Substitutions in a nanobody designed against a thioesterase domain-containing protein

The target is a thioesterase domain-containing protein from unclassified Elusimicrobiota, possibly a single domain of it: MRRGGVPKSAAIPDKSLFKVRVPIQVRFRDTDAMGHINNAVYLSYLELARVRYFAAVADFKDHRDISFILARVEIDYRSPALLTDDLAVYIRTQSLGGAKFISEYLVLEEKTQRVVVTAETVQVCYDYERSAVTRLSPDLRAKIEALEGRKF

The starting nanobody, numbered sequentially along its chain, is: DVQLVESGGGSVQAGGSLRLSCAASGRDSYIAAMAWFRQAPGKEREFVVAIYLEIGATSYADSVKGRFTISVDNAKDTVYLQMNSLKPEDTAVYYCAARAVDLNTLSVKMYWGLGTQVTVSS

Folding the sequences together gives this model.
């Protein structure tokens, strides 16, 4: 294969690694003709989780509109889910670079703890005023580390 | 949308104390953080203190550290500002602010209360 050492689909991450839980209201419009949540809709659940995660750590004193550009999504559909399922997205920071960070996601059906989706996303810090990639601020890094209870 | 209602403002002599409250309400919103700002006559609105609800962290402006304390109720929908050792320089309209995610649009917005007057006389 092209890149040695790249593992196949990883094991299901332990729920205890995640500090942030985002409940999902599954809507009828989220389902397809088979009654399953449409595979593309999970991306919007991941987006909600990212937005809530960032909102929880962003500095009130920073007036600039700094945001993230989504660069890559890897998603595994572990089992289908239904309108009647009680879903939540668990989200954590897997790694934190200078301008880039990787988020990890676990989507569970809460009544049964059945794994519905596992995923990773790559985000790049972006300054829209300068139209350029920017670095993660030391303050934001510190807040993410405090939330996660670890250093990166 | 999020609505913020401040209370507890008033007049006090220097050295005194006041306790401000801000009750937050709204549908389809996730309130991630709450803060107090203040604006004295002829000055720009300035940051006083914030509480980041998910992580429990607080951040204070240097001018109020050691005198002001922010706290939140168990339901995390009302924040309090205990203001001790008040000085005439603390005279301002105090505004409650919230950063919230609109769960329908995923917009992150700042919401502001109408403010409550604090007057500290010498």
């Amino acid at each position: 294969m092209r890149r040695g050492g790249v593992p196949k689909s990883a094991a299901i991450p332990d729920k205890s690694l995640f500090k942030v839980r985002v409940p999902i209201q599954v809507r009828f419009r989220d389902t397809d003709a088979m009654g399953h949540i449409n595979n593309a809709v999970y991306l919007s659940y991941l987006e909600l989780a990212r937005v809530r995660y960032f909102a929880a750590v962003a500095d009130f004193k920073d007036h600039r509109d700094i945001s993230f550009i989504l660069a890559r999504v890897e998603i595994d559909y572990r089992s289908p889910a239904l309108l009647t399922d009680d879903l939540a997205v668990y989200i954590r920071t897997q790694s934190l670079g200078g301008a880039k960070f990787i988020s990890e996601y676990l989507v569970l059906e809460e009544k049964t703890q059945r794994v519905v989706v596992t995923a990773e996303t790559v985000q790049v810090c972006y300054d829209y005023e300068r139209s350029a990639v920017t670095r993660l601020s030391p303050d934001l890094r510190a807040k993410i580390e405090a939330l996660e209870g670890r250093k990166f | 949308d999020v609505q913020l209602v401040e209370s507890g403002g008033g007049s006090v002599q220097a050295g005194g104390s006041l306790r401000l409250s801000c009750a937050a309400s709204g549908r389809d919103s996730y309130i991630a953080a709450m803060a107090w700002f203040r604006q004295a006559p002829g000055k720009e609105r300035e940051f006083v203190v914030a509480i980041y609800l998910e992580i429990g962290a607080t951040s204070y402006a240097d001018s109020v550290k050691g005198r002001f304390t922010i706290s939140v109720d168990n339901a995390k929908d009302t924040v309090y500002l205990q203001m001790n050792s008040l000085k005439p320089e603390d005279t301002a309209v105090y505004y409650c602010a919230a950063r919230a995610v609109d769960l329908n649009t995923l917009s992150v917005k700042m919401y502001w209360g109408l403010g409550t007057q604090v007057t500290v006389s010498s």

All structures and outcomes here are computed, so each verdict reflects a predicted interface and not a measured affinity.

The first mutant, L103D, replaces a CDR3 leucine that only grazes the target's Leu48 and Arg52. It is a better predicted binder and becomes the baseline. Asp103 rests against Leu48 and forms a salt bridge with Arg52, so the gain probably comes from giving that positive charge a partner.

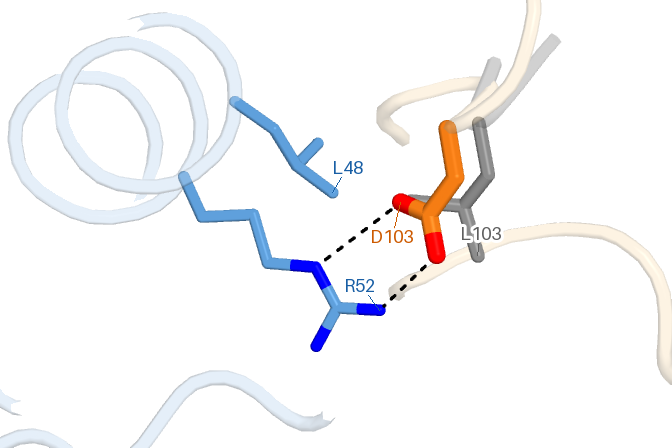
L103D beside target Leu48 and Arg52, with the old side chain in gray, the new in orange and target residues in blue. In every panel, a dashed line is a polar contact in that particular model; a bond that most other predictions lack is treated as absent in the text.

A35K+M110F changes Ala35 in CDR1 and Met110 in CDR3, both in contact with the target's Phe60. The modelled interface deteriorates sharply. Both new residues still touch Phe60, but the binder's Phe37 and Ala50 no longer do, and its Arg99 loses a hydrogen bond to the backbone of target Ala55. The larger side chains may crowd the pocket around the ring.

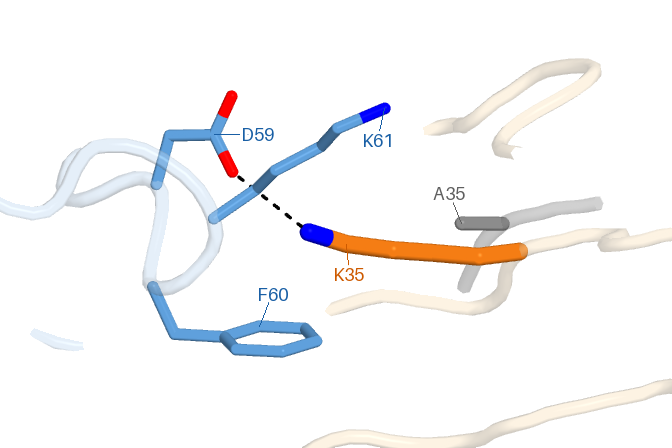
A35K with target Asp59, Phe60 and Lys61.

In A32F+Y52W, the outgoing CDR1 alanine lies against target Ala55, while the CDR2 tyrosine contacts target Asp59, Phe60 and Lys143 and hydrogen-bonds to the Phe60 backbone. This mutant scores far below the baseline. No reliable pose emerges; either enlarged side chain might be too bulky.

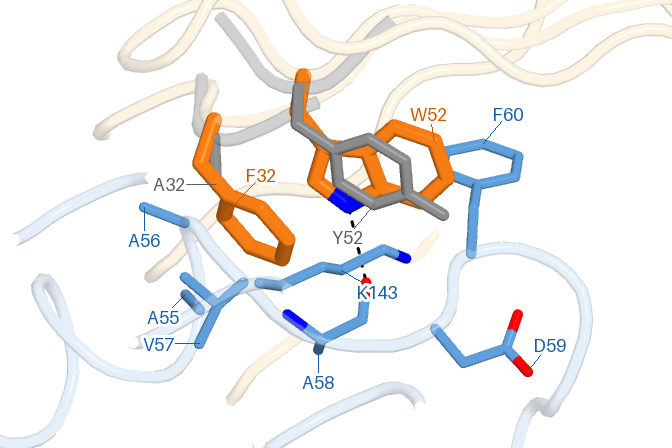
A32F+Y52W with target residues Ala55 through Phe60 and Lys143.

R99H alters a CDR3 arginine that hydrogen-bonds to the backbone of target Ala55, Ala58 and Asp59 and lies against Ala55, Ala58 and Phe60. It is expected to reduce affinity greatly. His99 keeps only the Phe60 contact, presumably lacking the reach and the array of donors with which arginine engages backbone carbonyls.

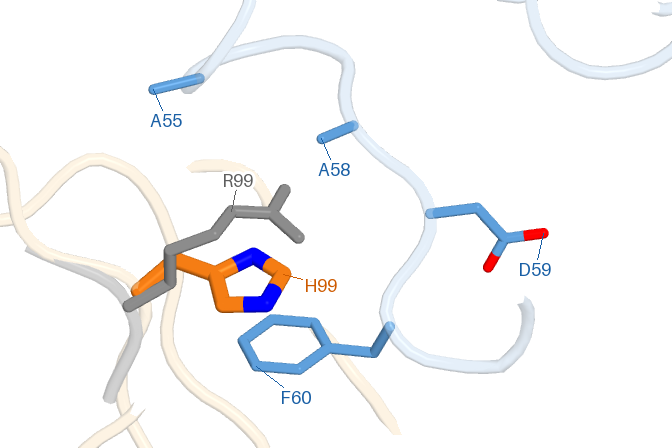
R99H with target Ala55, Ala58, Asp59 and Phe60.

A32I enlarges the alanine facing target Ala55. The result is a poorer predicted binder. Ile32 touches target Arg52, Ala55 and Ala56, and the binder's Val108 now meets Ala55. These added contacts do not explain the loss, though isoleucine may fit awkwardly so close to the helix.

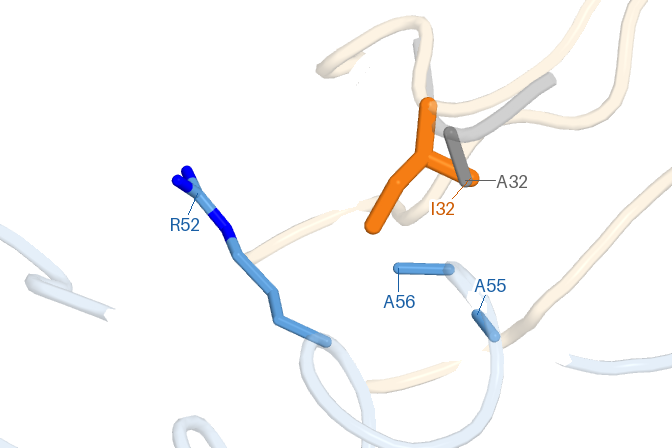
A32I with target Arg52, Ala55 and Ala56.

L106S substitutes a CDR3 leucine resting on the target's helical Glu47 and Leu48. The modelled interface improves, and Ser106 joins Asp103 in the baseline. Serine touches the same residues, leaving the cause uncertain; a smaller side chain may simply sit more comfortably here.

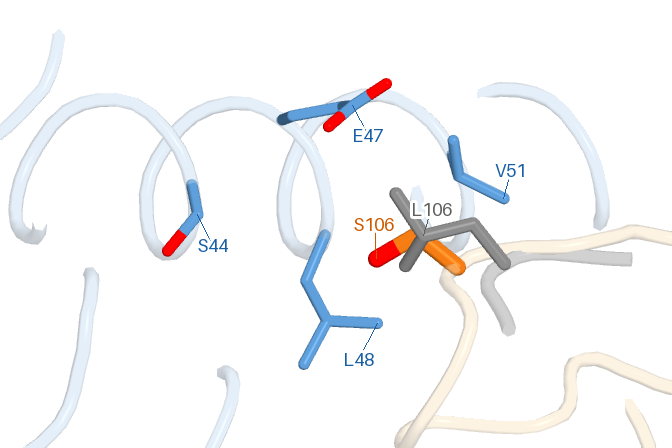
L106S with target Ser44, Glu47, Leu48 and Val51.

V101K+S106R puts positive charges in place of Val101, which contacts target Val51 and Arg52, and Ser106, beside target Glu47 and Leu48. The pair is predicted to impair binding severely. Arg106 forms a salt bridge with Glu47, and Lys101 touches Leu48 and Val51. However, the binder's Tyr52 loses its hydrogen bond to target Phe60, and its Arg99 trades backbone bonds to target Ala55 and Ala58 for one to Asp62. The long side chains apparently shift the interface, at a cost the salt bridge cannot repay.

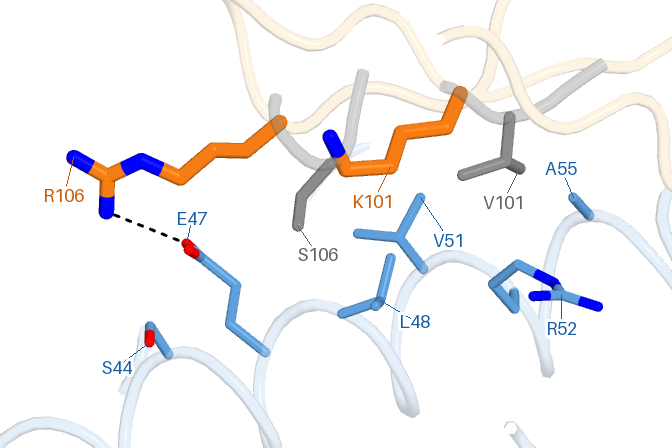
V101K+S106R with target Ser44, Glu47, Leu48, Val51, Arg52 and Ala55.

R99I replaces the arginine bonded to the backbone of target Ala55, Ala58 and Asp59. The mutant scores below the baseline. Ile99 touches only Phe60, and the binder's Tyr52 switches its hydrogen bonding from the Phe60 backbone to the target's Ala58 backbone and Lys143. An aliphatic side chain cannot supply arginine's hydrogen bonds, which likely explains the decline.

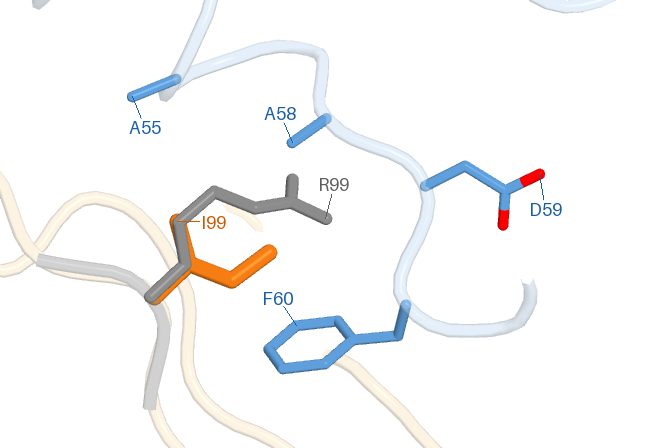
R99I with target Ala55, Ala58, Asp59 and Phe60.

Y52D exchanges the tyrosine that lies against target Phe60 and Lys143 and bonds to the Phe60 backbone. It is a much poorer predicted binder. Its placement on the target is uncertain, plausibly because a short carboxylate replaces neither the ring's surface nor the hydroxyl's reach.

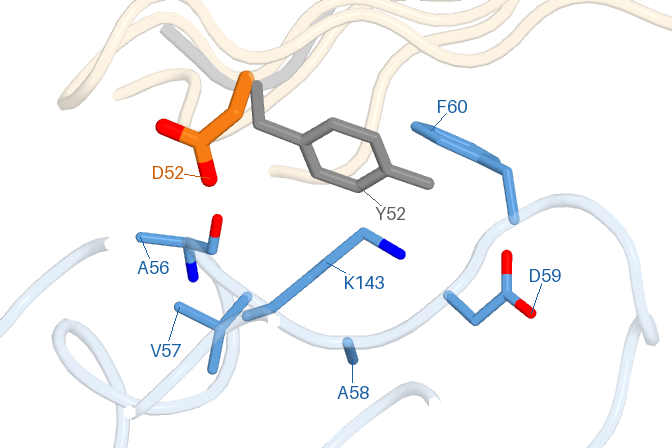
Y52D, laid onto the baseline pose, with target residues Ala56 through Phe60 and Lys143.

Y30R+V101D changes CDR1 Tyr30, which touches target Arg52, and Val101, which touches target Val51 and Arg52. A large reduction in affinity is expected. No dependable pose is found. Arg30 could repel Arg52, or Asp101 could be unfavorable against nonpolar Val51, but the effects cannot be separated.

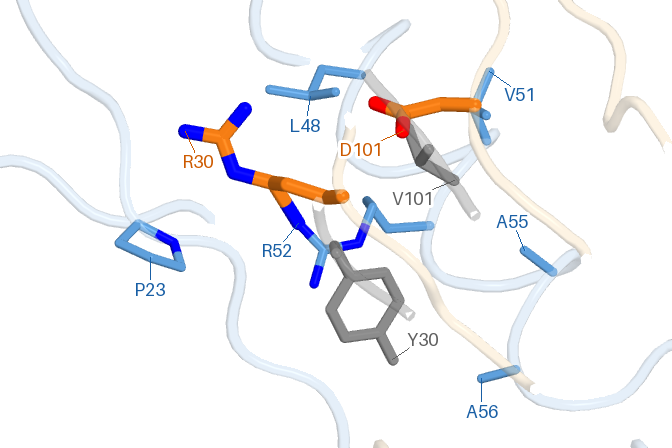
Y30R+V101D with target Pro23, Leu48, Val51, Arg52, Ala55 and Ala56.

D103S removes the carboxylate that pairs with target Arg52 beside Leu48. The modelled interface deteriorates markedly. Ser103 makes no consistent contact with the target, suggesting that a small polar group cannot stand in for the charge.

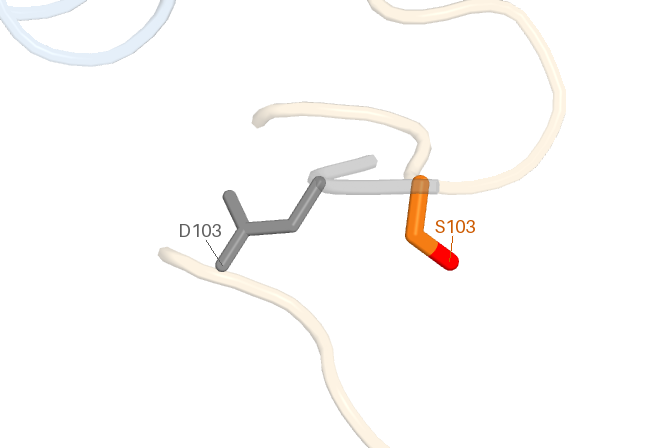
D103S, with the baseline binder laid onto the new pose and no target residue near enough to draw.

A32V modestly enlarges the alanine next to target Ala55. The mutant scores about level with the baseline, which keeps Ala32. Val32 touches target Ala55 and Ala56, and the binder's Val108 reaches Ala55. The site seems to accommodate valine, unlike the larger isoleucine, without benefiting from it.

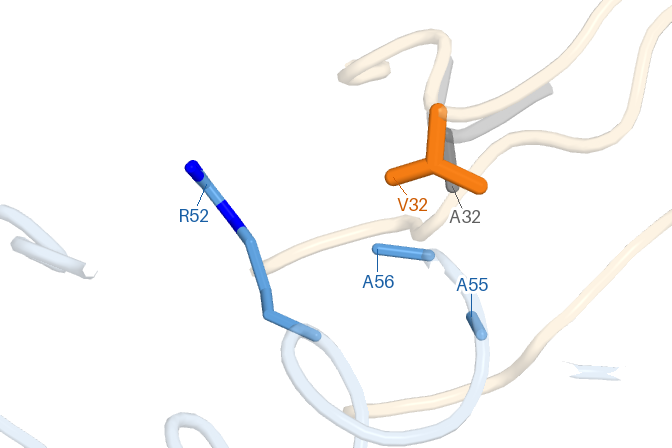
A32V with target Arg52, Ala55 and Ala56.

Y52R places an arginine where the binder's tyrosine engages target Phe60 and Lys143. It is predicted to impair binding. The new arginine still touches Lys143 but bonds to the backbone of target Val57, while the binder's Arg99 takes up a bond to the Phe60 backbone. Losing the aromatic contact with Phe60, and setting like charges together, probably both count against it.

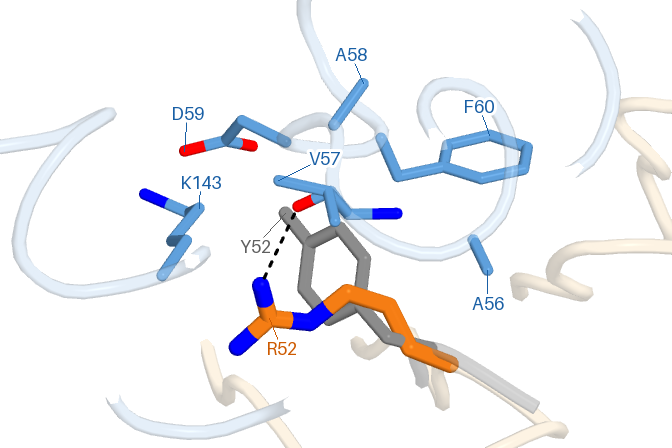
Y52R with target residues Ala56 through Phe60 and Lys143.

S106V replaces the serine against target Glu47 and Leu48. Predicted binding is essentially unchanged, and Ser106 stays. Val106 keeps these contacts and adds target Val51, which suggests that compactness matters more here than polarity.

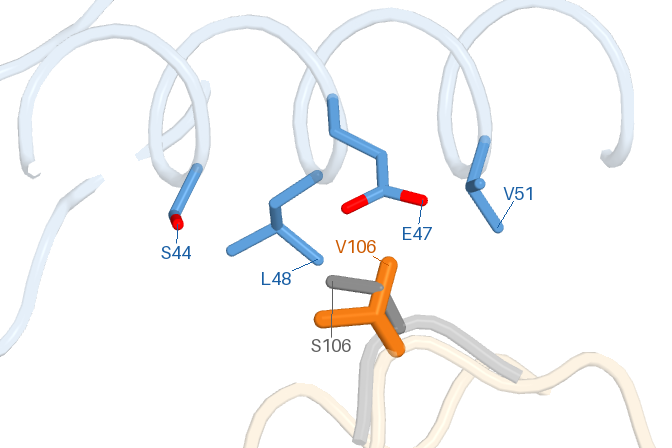
S106V with target Ser44, Glu47, Leu48 and Val51.

Y30W+E54L changes the CDR1 tyrosine on target Arg52 and a CDR2 glutamate on target Ala56. The combination is expected to enhance affinity, and both substitutions enter the baseline. Trp30 covers Arg52 and Ala56, while Leu54 contacts Ala56 and target Leu147. A broader ring and a nonpolar replacement for glutamate both plausibly suit this largely hydrophobic patch, though neither can be credited alone.

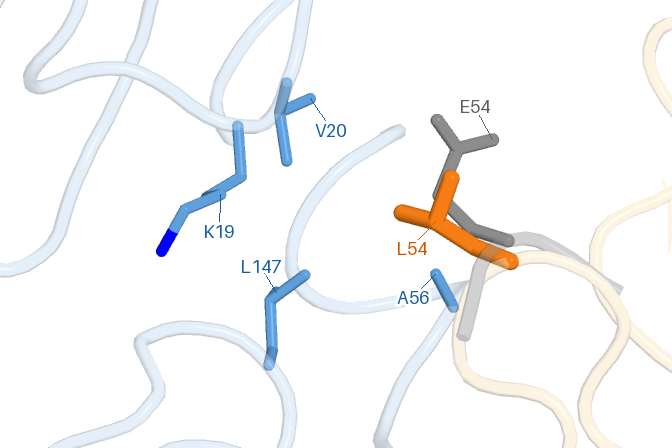
E54L with target Lys19, Val20, Ala56 and Leu147.

M34W+R99N alters CDR1 Met34, which hardly reaches target Phe60, and Arg99, now bonded to the backbone of target Ala55 and Ala58 and resting on Ala58 and Phe60. The mutant is a poorer predicted binder. Trp34 remains peripheral and Asn99 touches only Phe60, although the binder's Leu54 and Val108 gain contacts with target Val20 and Ala55, respectively. The missing backbone bonds are a likely cause, as with the single substitutions at 99, but tryptophan may contribute.

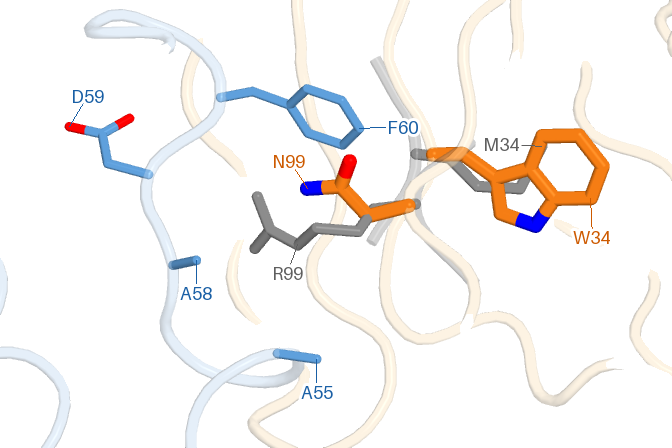
M34W+R99N with target Ala55, Ala58, Asp59 and Phe60.

L54V+S106G shortens Leu54, which contacts target Ala56 and Leu147, and Ser106, which contacts target Glu47 and Leu48. It scores below the baseline. Val54 no longer reaches Leu147, and Gly106 only brushes target Leu48 and Val51. The binder's Asp103 also leaves Leu48, and its Asn104 loses a hydrogen bond to target Arg27. Reduced packing, a looser CDR3, or both could be responsible.

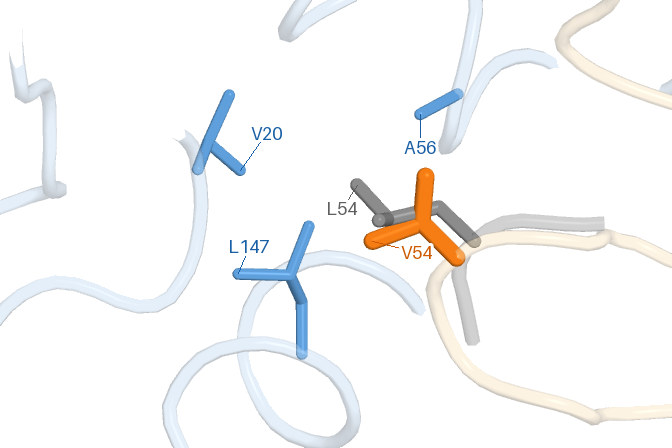
L54V with target Val20, Ala56 and Leu147.

D103M exchanges the aspartate that touches target Leu48 and pairs with Arg52. The substitution is predicted to impair binding greatly. Met103 merely skims Arg52, and, as with serine, the lost salt bridge is the probable reason.

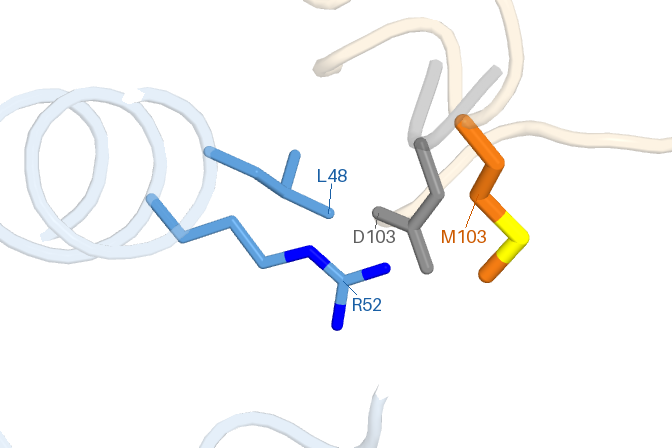
D103M with target Leu48 and Arg52.

The best design overall carries Y30W+E54L+D103 and Ser106, that is, the full set Y30W+E54L+L103D+L106S. It scores far above the starting nanobody, with a confidently modelled interface, and its sequence is: DVQLVESGGGSVQAGGSLRLSCAASGRDSWIAAMAWFRQAPGKEREFVVAIYLLIGATSYADSVKGRFTISVDNAKDTVYLQMNSLKPEDTAVYYCAARAVDDNTSSVKMYWGLGTQVTVSS

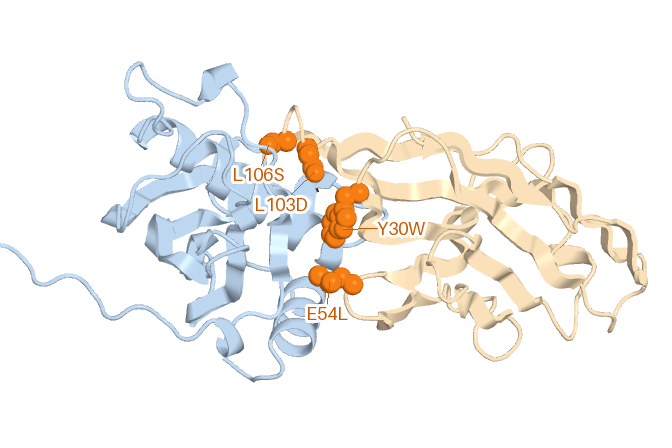
The final complex, with the target in pale blue, the binder in pale orange and the changed side chains as orange spheres.

The predictions favor a binder that encloses the target's Phe60, using Ala33, Ala35, Phe37, Ala50, Ala97 and Met110 together with Tyr52 and Arg99. Position 52 favors tyrosine, which combines ring packing with a backbone hydrogen bond, and position 99 favors arginine, which reaches the backbone of target Ala55 and Ala58. Along the target's helix, they favor aspartate at 103 to pair with Arg52, a compact serine or valine at 106, and alanine or valine at 32, with Val101 retained against target Val51. Tryptophan at 30 and leucine at 54 are favored as a pair over target Ala56 and Leu147.

The predictions argue against uncharged residues at 103, replacing the binder's Tyr52 or Arg99, and isoleucine at 32. They also disfavor enlarging 35 and 110 together, shortening 54 and 106 together, and both tested combinations that put a charge at 101. Added contacts, even a salt bridge, bring no predicted benefit when the backbone hydrogen bonds around target Phe60 are disrupted.